An exposed β-strand poses two chemical problems for a binder. Its backbone offers hydrogen bonds only to a partner in the correct register, and the side chains around it mix hydrophobic surface with charge. The site considered here, on an Asp23/Gls24 family protein from Streptomycetaceae, is such a strand with a helix alongside.

Target sequence: MIPDRVVARIAARVASTALHRITGPQHPLTDLAAPGAHATAHNGTAQLALSVDLPYPTDITATCRQLQREVTEQVAHLTGLDIGEVMVTVRRLVVAGQPGRVR

Starting binder, a nanobody: AVQLQASGGGFVQPGGSLRLSCAASGFTLNGYVVGWFRQAPGKEREFVSAIDFSLNILYYADSVKGRFTISRDNSKNTVYLQMNSLRAEDTATYYCAAGEDFSYNGGKYDYWGQGTQVTVSS

In silico complex, binder last:
């Protein structure tokens, strides 16, 4: 049995790696704060909640949809759990070349 | 008829809680972003929170982060705004709106509900 906090740490790390890969080509100089994550695992299934910063400009829907797919796949692979839902909260949009600035 | 109906406003003391509802009739919220906006007399309308109904992607204004929680109920075609730790500056008419894309300024929302009044006072 994997504790919820361990699942959450895995989800946060996977989300960080995925966001870097998804957004890096268009925003190579933008530093994003680390994703936050929470997890609730029950009966072999986990529900995940991520909180993320995104670079601006970006297609938010497309980026978040891809993030949800990659987090689902990689967390399932690493934990052996089924992943039910990945909720994403967009904390802020970060303007390229001005780290820590948001809309 | 296509409608959004905002409800759940009222009078509450500072530190209190209210839950607003935005129910859609005549169309499904799937594929829509539902936003909450508020306007106090003499002030510009301001963004509060939004949710992409299908994808469960959430947005919050800085002024409400940690106090307000947006959520959805697919079976009721309804979005909720749980407002906790209410302050005098939260007093406003609250509007819900639906559009195909997210916007902070309300420009991309095609459907607007009638407002519901929230008053936070001693």
């Amino acid at each position: 049995m994997i504790p919820d906090r361990v699942v959450a740490r895995i989800a946060a790390r996977v989300a960080s790696t995925a966001l870097h890969r998804i957004t890096g080509p268009q925003h190579p100089l933008t530093d994003l704060a680390a994703p936050g994550a929470h997890a609730t695992a029950h009966n072999g299934t986990a529900q995940l909640a991520l909180s993320v910063d995104l670079p601006y400009p970006t297609d938010i829907t497309a980026t978040c949809r891809q993030l949800q797919r990659e987090v689902t796949e990689q967390v399932a692979h690493l934990t052996g759990l089924d992943i039910g839902e990945v909720m994403v909260t967009v904390r802020r949009l970060v303007v390229a070349g001005q780290p820590g600035r948001v809309r | 008829a296509v409608q959004l109906q905002a409800s759940g406003g009222g009078f509450v003391q500072p530190g209190g809680s209210l839950r607003l509802s935005c129910a859609a009739s005549g169309f499904t919220l799937n594929g829509y972003v539902v936003g909450w906006f508020r306007q106090a007399p003499g002030k510009e309308r301001e963004f509060v929170s939004a949710i992409d109904f299908s994808l469960n992607i959430l947005y919050y204004a800085d002024s409400v982060k940690g106090r307000f929680t947006i959520s959805r109920d697919n079976s009721k075609n309804t979005v909720y705004l749980q407002m906790n730790s209410l302050r005098a500056e939260d007093t406003a008419t609250y509007y819900c709106a639906a559009g195909e894309d997210f916007s902070y300024n309300g420009g991309k929302y095609d459907y607007w509900g009638q407002g519901t009044q929230v008053t936070v006072s001693s």

All structures and effects on binding are computed, not measured, and reflect how favorably a predicted interface is judged. Residues are numbered sequentially along each chain, not by an antibody scheme.

In the starting model, the binder's CDR2 runs along the target strand, with the backbone of Asn56 hydrogen-bonded to target Val88 and that of Leu58 to target Val88 and Val90. Binder Leu55, Ile57 and Tyr59 reach the helix. Each design is compared with its parent, the best design up to that point, and its swaps are kept only if it replaces that parent.

## Design 1: L58Y+Y59L

Predicted affinity after L58Y+Y59L is reduced. Tyr58 preserves leucine's contacts with the strand, but Leu59 reaches only target Val90, whereas tyrosine also touches Ile60. New contacts elsewhere, including binder Phe102 against target Ile60, apparently do not compensate. Either swap could be responsible.

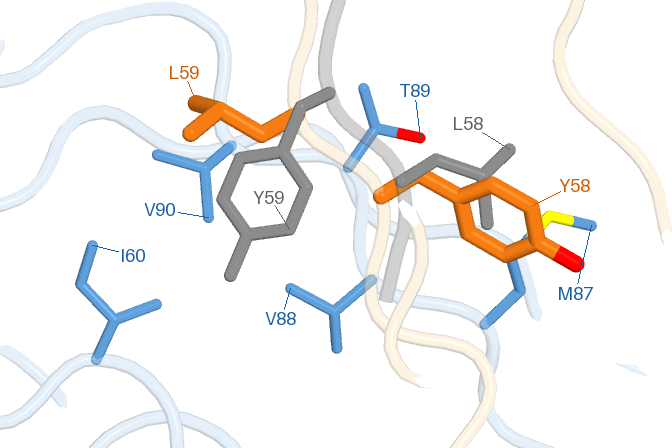
L58Y+Y59L near target Ile60 and Met87 to Val90, with old side chains gray, new ones orange and target residues blue. These views use one predicted model apiece and draw its polar contacts as dashes; the text follows the consensus of the predictions, so the two can differ.

## Design 2: I57R+Y59F

Relative to the parent, I57R+Y59F sharply lowers predicted affinity. The parent's Ile57 rests against target Cys64, whereas the variant cannot be placed reliably. A charge in that nonpolar contact seems more disruptive than losing a hydroxyl at 59, although the swaps are not separated.

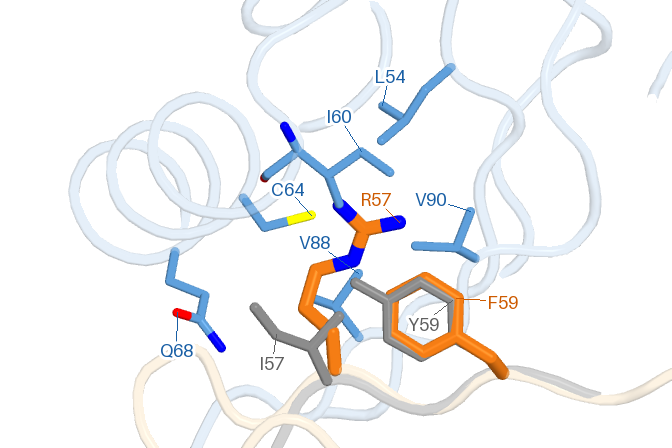
I57R+Y59F overlaid on the parent's pose, near target Ile60, Cys64 and Val90.

## Design 3: D52R+L58P

D52R+L58P is predicted to weaken binding greatly, and no dependable complex emerges. Binder Asp52 only grazes target Thr61, while Leu58 pairs with the strand. Proline has no amide hydrogen to donate to that pairing, making it the likelier cause.

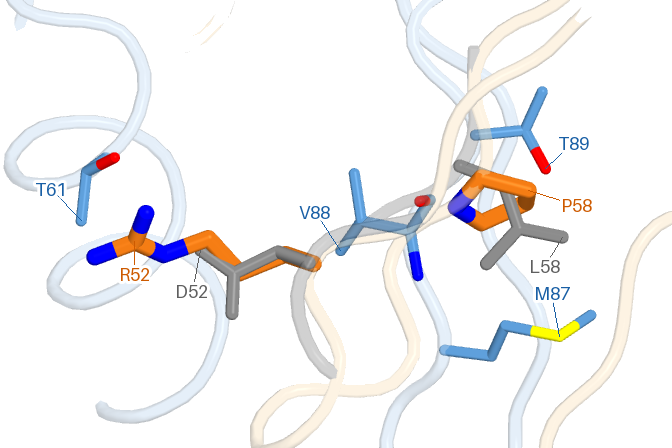
D52R+L58P overlaid on the parent's pose, near target Thr61 and Met87 to Thr89.

## Design 4: L58D+Y59K

Computed affinity after L58D+Y59K is much reduced, and the binding geometry becomes uncertain. The parent's Leu58 covers target Met87 and Thr89, and its Tyr59 covers Ile60 and Val90. Charged replacements probably gain too little on these surfaces to repay the cost of shedding water.

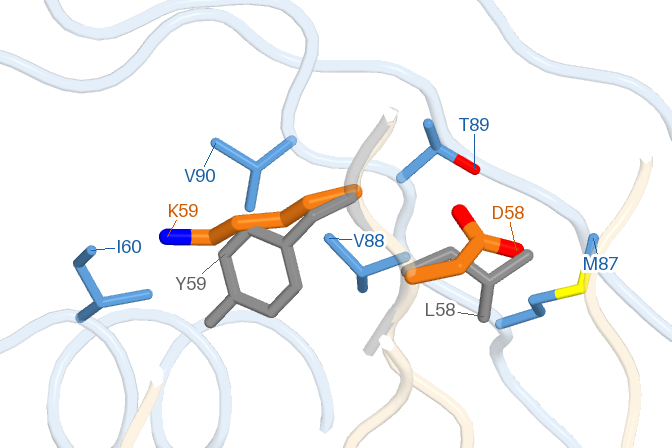
L58D+Y59K overlaid on the parent's pose, near target Ile60, Met87, Thr89 and Val90.

## Design 5: L55E+L58I

With the parent as baseline, L55E+L58I greatly lowers expected affinity. Binder Leu55 lies against target Arg65, so glutamate might seem a natural partner, but no reliable pose supports a salt bridge. Lost nonpolar contact at 55 and branching next to the backbone at 58 may each contribute.

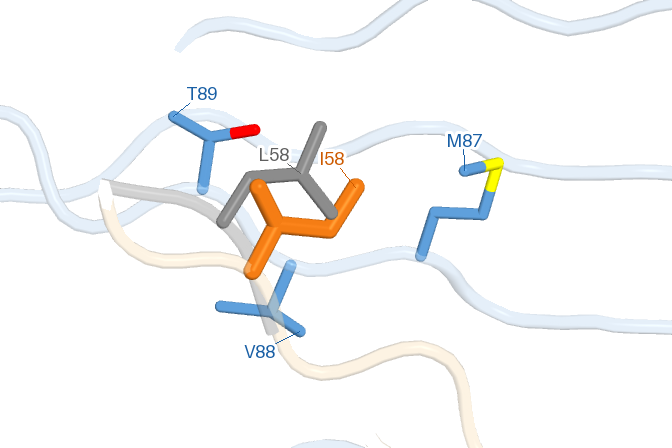
L58I beside target Met87, Val88 and Thr89.

## Design 6: L55D

L55D severely weakens modelled binding. This swap alone leaves the binder without a well-defined placement. The inference is that Leu55 uses the hydrocarbon stem of target Arg65 as a packing surface, which a short carboxylate cannot do despite its complementary charge.

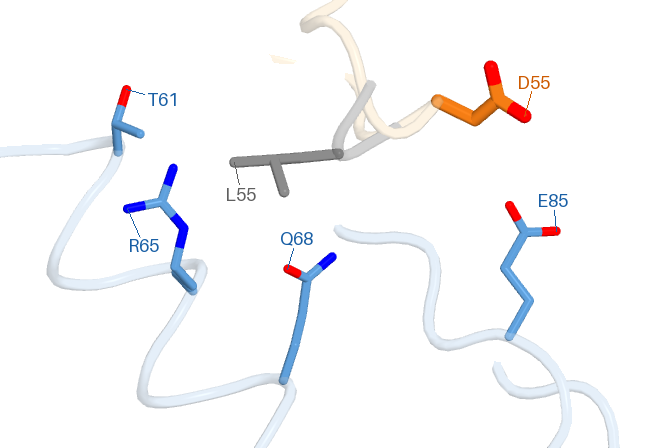
L55D overlaid on the parent's pose, near target Arg65 and Gln68.

## Design 7: N56V+L58Y

Predicted affinity after N56V+L58Y is reduced. Valine cannot make the side-chain hydrogen bond from binder Asn56 to target Glu85, and tyrosine adds bulk over target Met87 and Thr89. The new pose is too uncertain to show which matters.

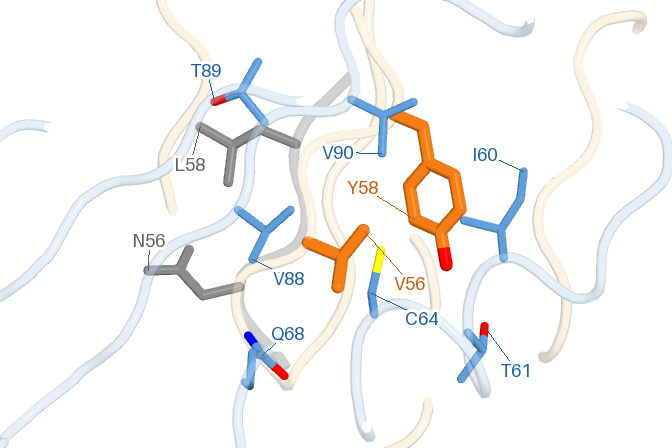
N56V+L58Y overlaid on the parent's pose, near target Cys64, Gln68 and Val88 to Val90.

## Design 8: N56V+G106A

Against the parent, N56V+G106A raises predicted affinity. Val56 trades the hydrogen bond to target Glu85 for packing against that residue, while keeping the Met87 contact and backbone pairing with Val88. Ala106, in CDR3, makes no lasting contact with the target. A nonpolar side chain plausibly suits position 56, which would implicate Tyr58 in design 7, but neither swap is tested alone. Both pass into the new parent.

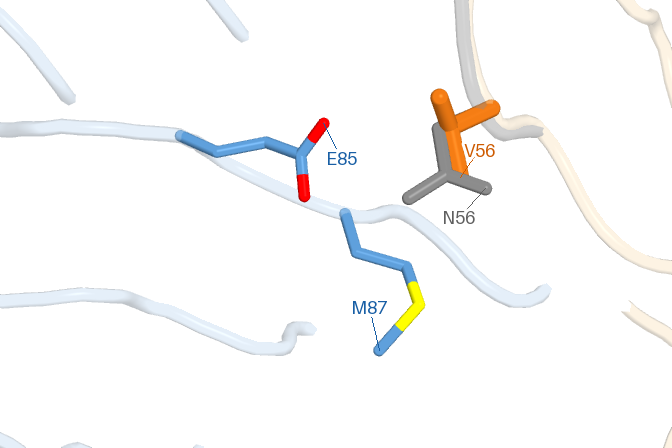
N56V beside target Glu85 and Met87.

## Design 9: I57P+L58I

I57P+L58I greatly weakens computed binding. The binder adopts a different pose, with the Pro57 backbone hydrogen-bonded to target Arg21 and Ile58 against target Thr17. Their former contacts with Cys64 and the target strand disappear, perhaps because proline distorts the pairing segment.

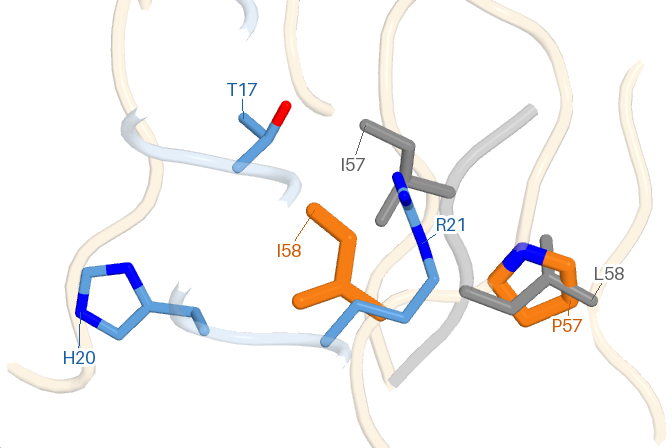
I57P+L58I near target Thr17, His20 and Arg21, with the parent overlaid on the new pose.

## Design 10: L58H

Expected affinity after L58H falls steeply, and the model settles on no clear complex. The single swap shows that the side chain matters here, even though histidine could still form backbone hydrogen bonds. Its polar ring presumably fits target Met87 and Thr89 less well than leucine does.

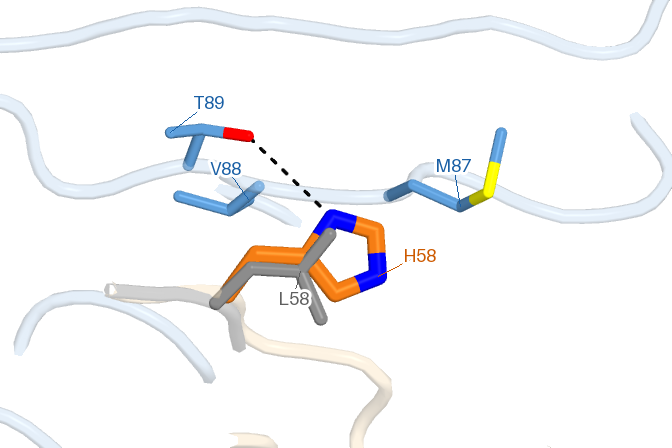
L58H beside target Met87, Val88 and Thr89.

## Design 11: L55T+V56F

Compared with the parent, L55T+V56F sharply lowers predicted affinity. Phe56 retains valine's partners, and Thr55 even touches target Arg65, which Leu55 does not in this parent. The contacts leave the loss unexplained.

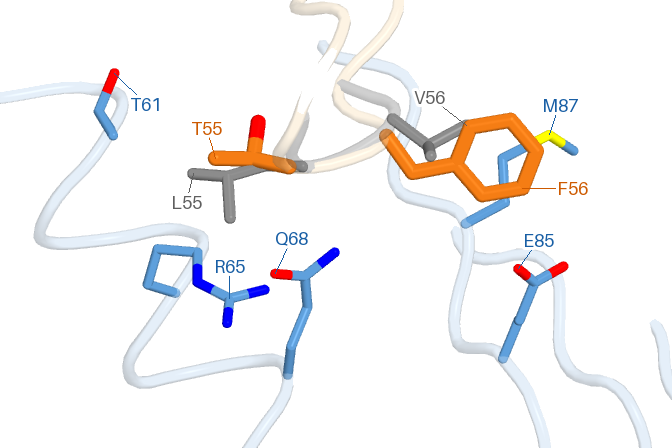
L55T+V56F beside target Arg65, Gln68, Glu85 and Met87.

## Design 12: L55V

L55V is predicted to weaken binding. Val55 keeps the backbone hydrogen bond to target Gln68 and adds contact with Arg65, so no lost interaction accounts for the result. Hydrophobicity alone seems insufficient at this position.

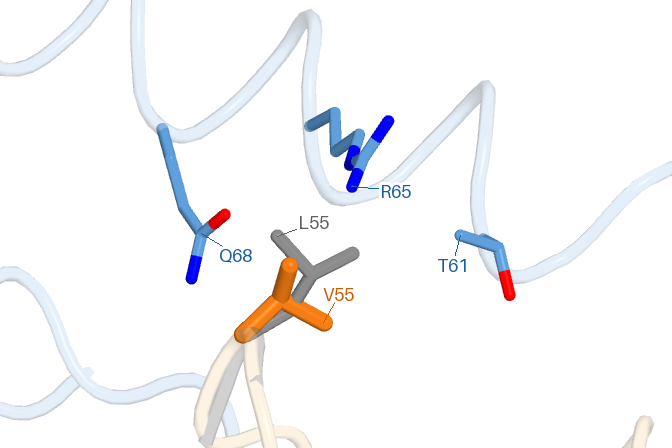
L55V beside target Thr61, Arg65 and Gln68.

## Design 13: L55W

Modelled affinity after L55W is reduced. Like valine, Trp55 meets target Arg65 and preserves the bond to Gln68. Since smaller and larger nonpolar residues both lose ground, leucine's particular shape probably matters.

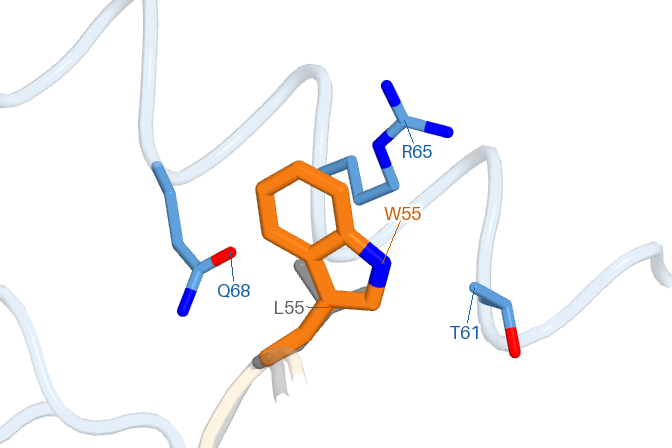
L55W beside target Thr61, Arg65 and Gln68.

## Design 14: L55R+Y59R

Relative to the parent, L55R+Y59R greatly lowers computed affinity, leaving no trustworthy pose. In the parent's geometry, binder Arg55 would lie near target Arg65, and Arg59 would replace a ring that covers target Ile60 and Val90. Repulsion and charge burial are both plausible penalties.

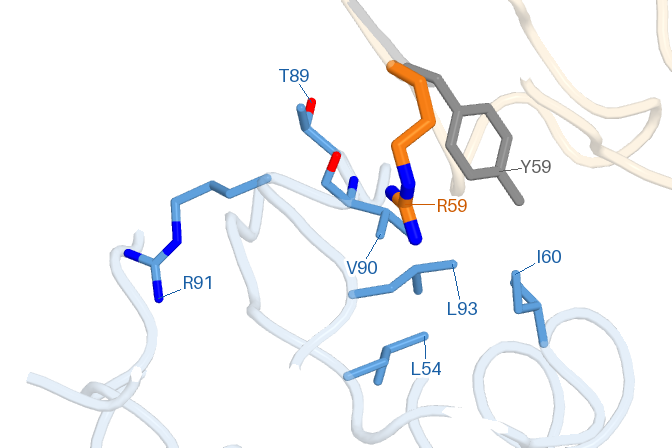
Y59R overlaid on the parent's pose, near target Ile60, Val90 and Leu93.

## Design 15: L55N+L58S

L55N+L58S severely weakens predicted binding, and the binder's position is unresolved. Both leucines give way to smaller polar residues, which likely strips nonpolar cover from target Met87 and Thr89 and leaves a poorer fit near Gln68.

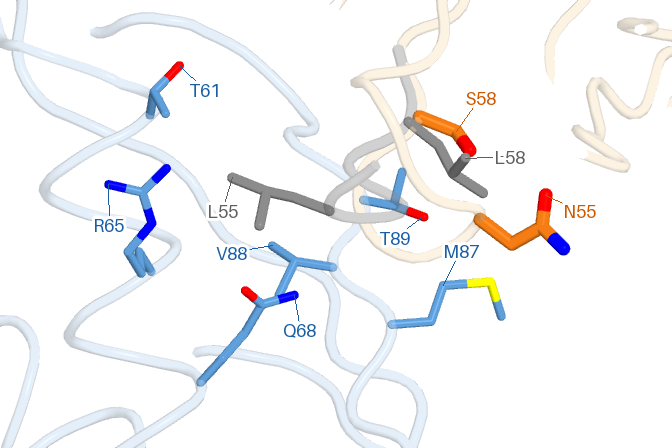
L55N+L58S overlaid on the parent's pose, near target Arg65, Gln68, Met87 and Thr89.

## Design 16: V56L+K108R

Predicted affinity after V56L+K108R is improved. Leu56 has the same target partners as valine, Glu85, Met87 and Val88, while Arg108 in CDR3 has no persistent ones. Binder Leu55 regains target Arg65, and binder Phe102 takes over target Ile60 from Tyr59. Leucine's longer reach may seat the loop better, though a contribution from Arg108 cannot be excluded. Both swaps are carried forward.

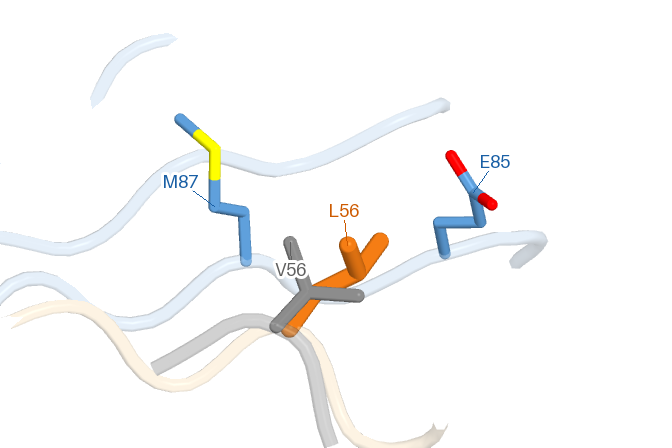
V56L beside target Glu85 and Met87.

## Design 17: D52H

With the parent as baseline, D52H raises expected affinity. His52, like aspartate, only brushes target Thr61, so the contacts do not explain the gain. Removing a negative charge from the rim of the interface is one possible reason. The swap joins the parent.

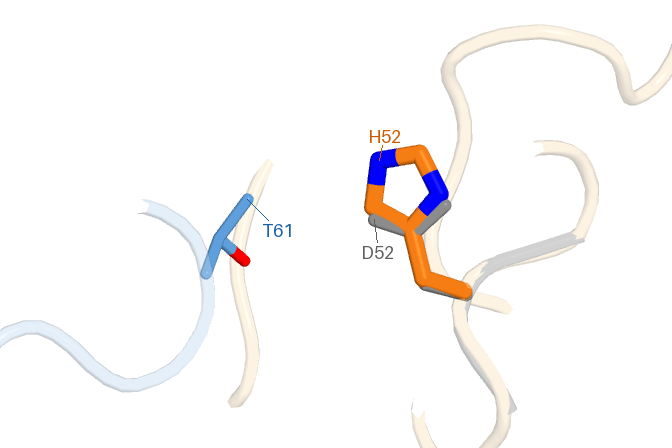
D52H beside target Thr61.

## Design 18: L56I

L56I weakens modelled binding. Ile56 holds on to target Met87 and Val88 but loses Glu85, and closer contact between binder His52 and target Thr61 does not make up the difference. Moving the branch toward the backbone seems to cost useful reach.

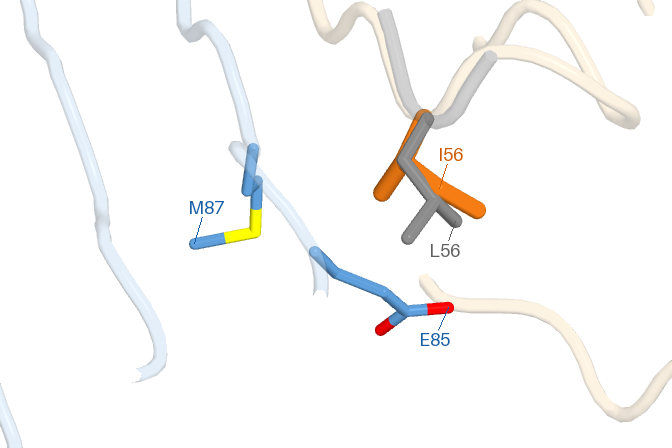
L56I beside target Glu85 and Met87.

## Design 19: I57Q+L58I

Computed affinity after I57Q+L58I is much reduced, with no convincing bound arrangement. Glutamine would bring a polar amide to target Cys64, and isoleucine would reshape the contact with target Met87 and Thr89. Every design containing L58I fares far worse than its parent, but each also carries another swap.

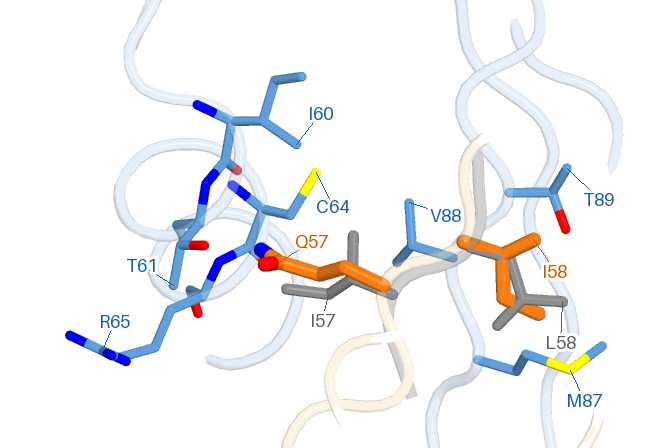
I57Q+L58I overlaid on the parent's pose, near target Cys64, Met87 and Thr89.

## What the target asks of a binder

Design 17 is the best overall. It differs from the start by D52H+N56L+G106A+K108R and is predicted to bind far better, through a confidently modelled interface.

Final sequence: AVQLQASGGGFVQPGGSLRLSCAASGFTLNGYVVGWFRQAPGKEREFVSAIHFSLLILYYADSVKGRFTISRDNSKNTVYLQMNSLRAEDTATYYCAAGEDFSYNAGRYDYWGQGTQVTVSS

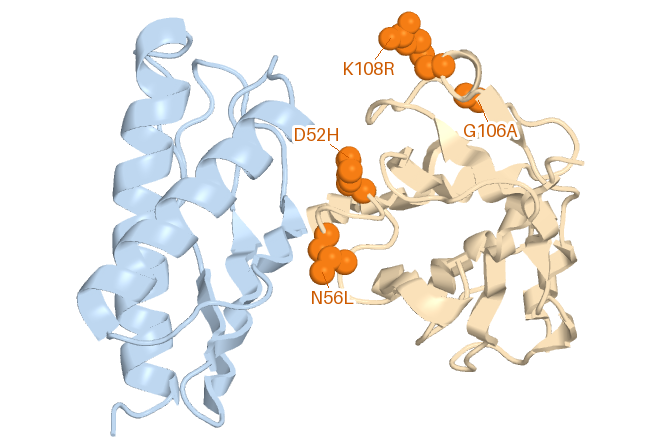
The final complex, with the target pale blue, the binder pale orange and side chains that differ from the start as orange spheres.

The predictions favor a CDR2 that pairs with target Val88 and Val90 through the backbone at positions 56 and 58, and surrounds that pairing with well-fitted nonpolar side chains. Leucine is preferred at 55, against target Arg65; at 56, across target Glu85 and Met87; and at 58, over target Met87 and Thr89. Ile57 against target Cys64 and Tyr59 against target Val90 and Leu93 are worth keeping, although they are varied only in paired swaps. At the rim, histidine is favored over aspartate at 52.

Supporting contacts, untested by swaps, come from binder Tyr60 on target Thr89, Phe102 on target Ile60, Lys65 hydrogen-bonded to the backbone of target Arg91, and Arg72 in a salt bridge with target Glu85.

The predictions disfavor introducing charged or polar residues across positions 55 to 59, even beside an opposite charge, and designs with proline at 57 or 58 fare poorly. Even the conservative swaps L55V and L56I lower predicted affinity, so side-chain shape appears to matter along with hydrophobicity.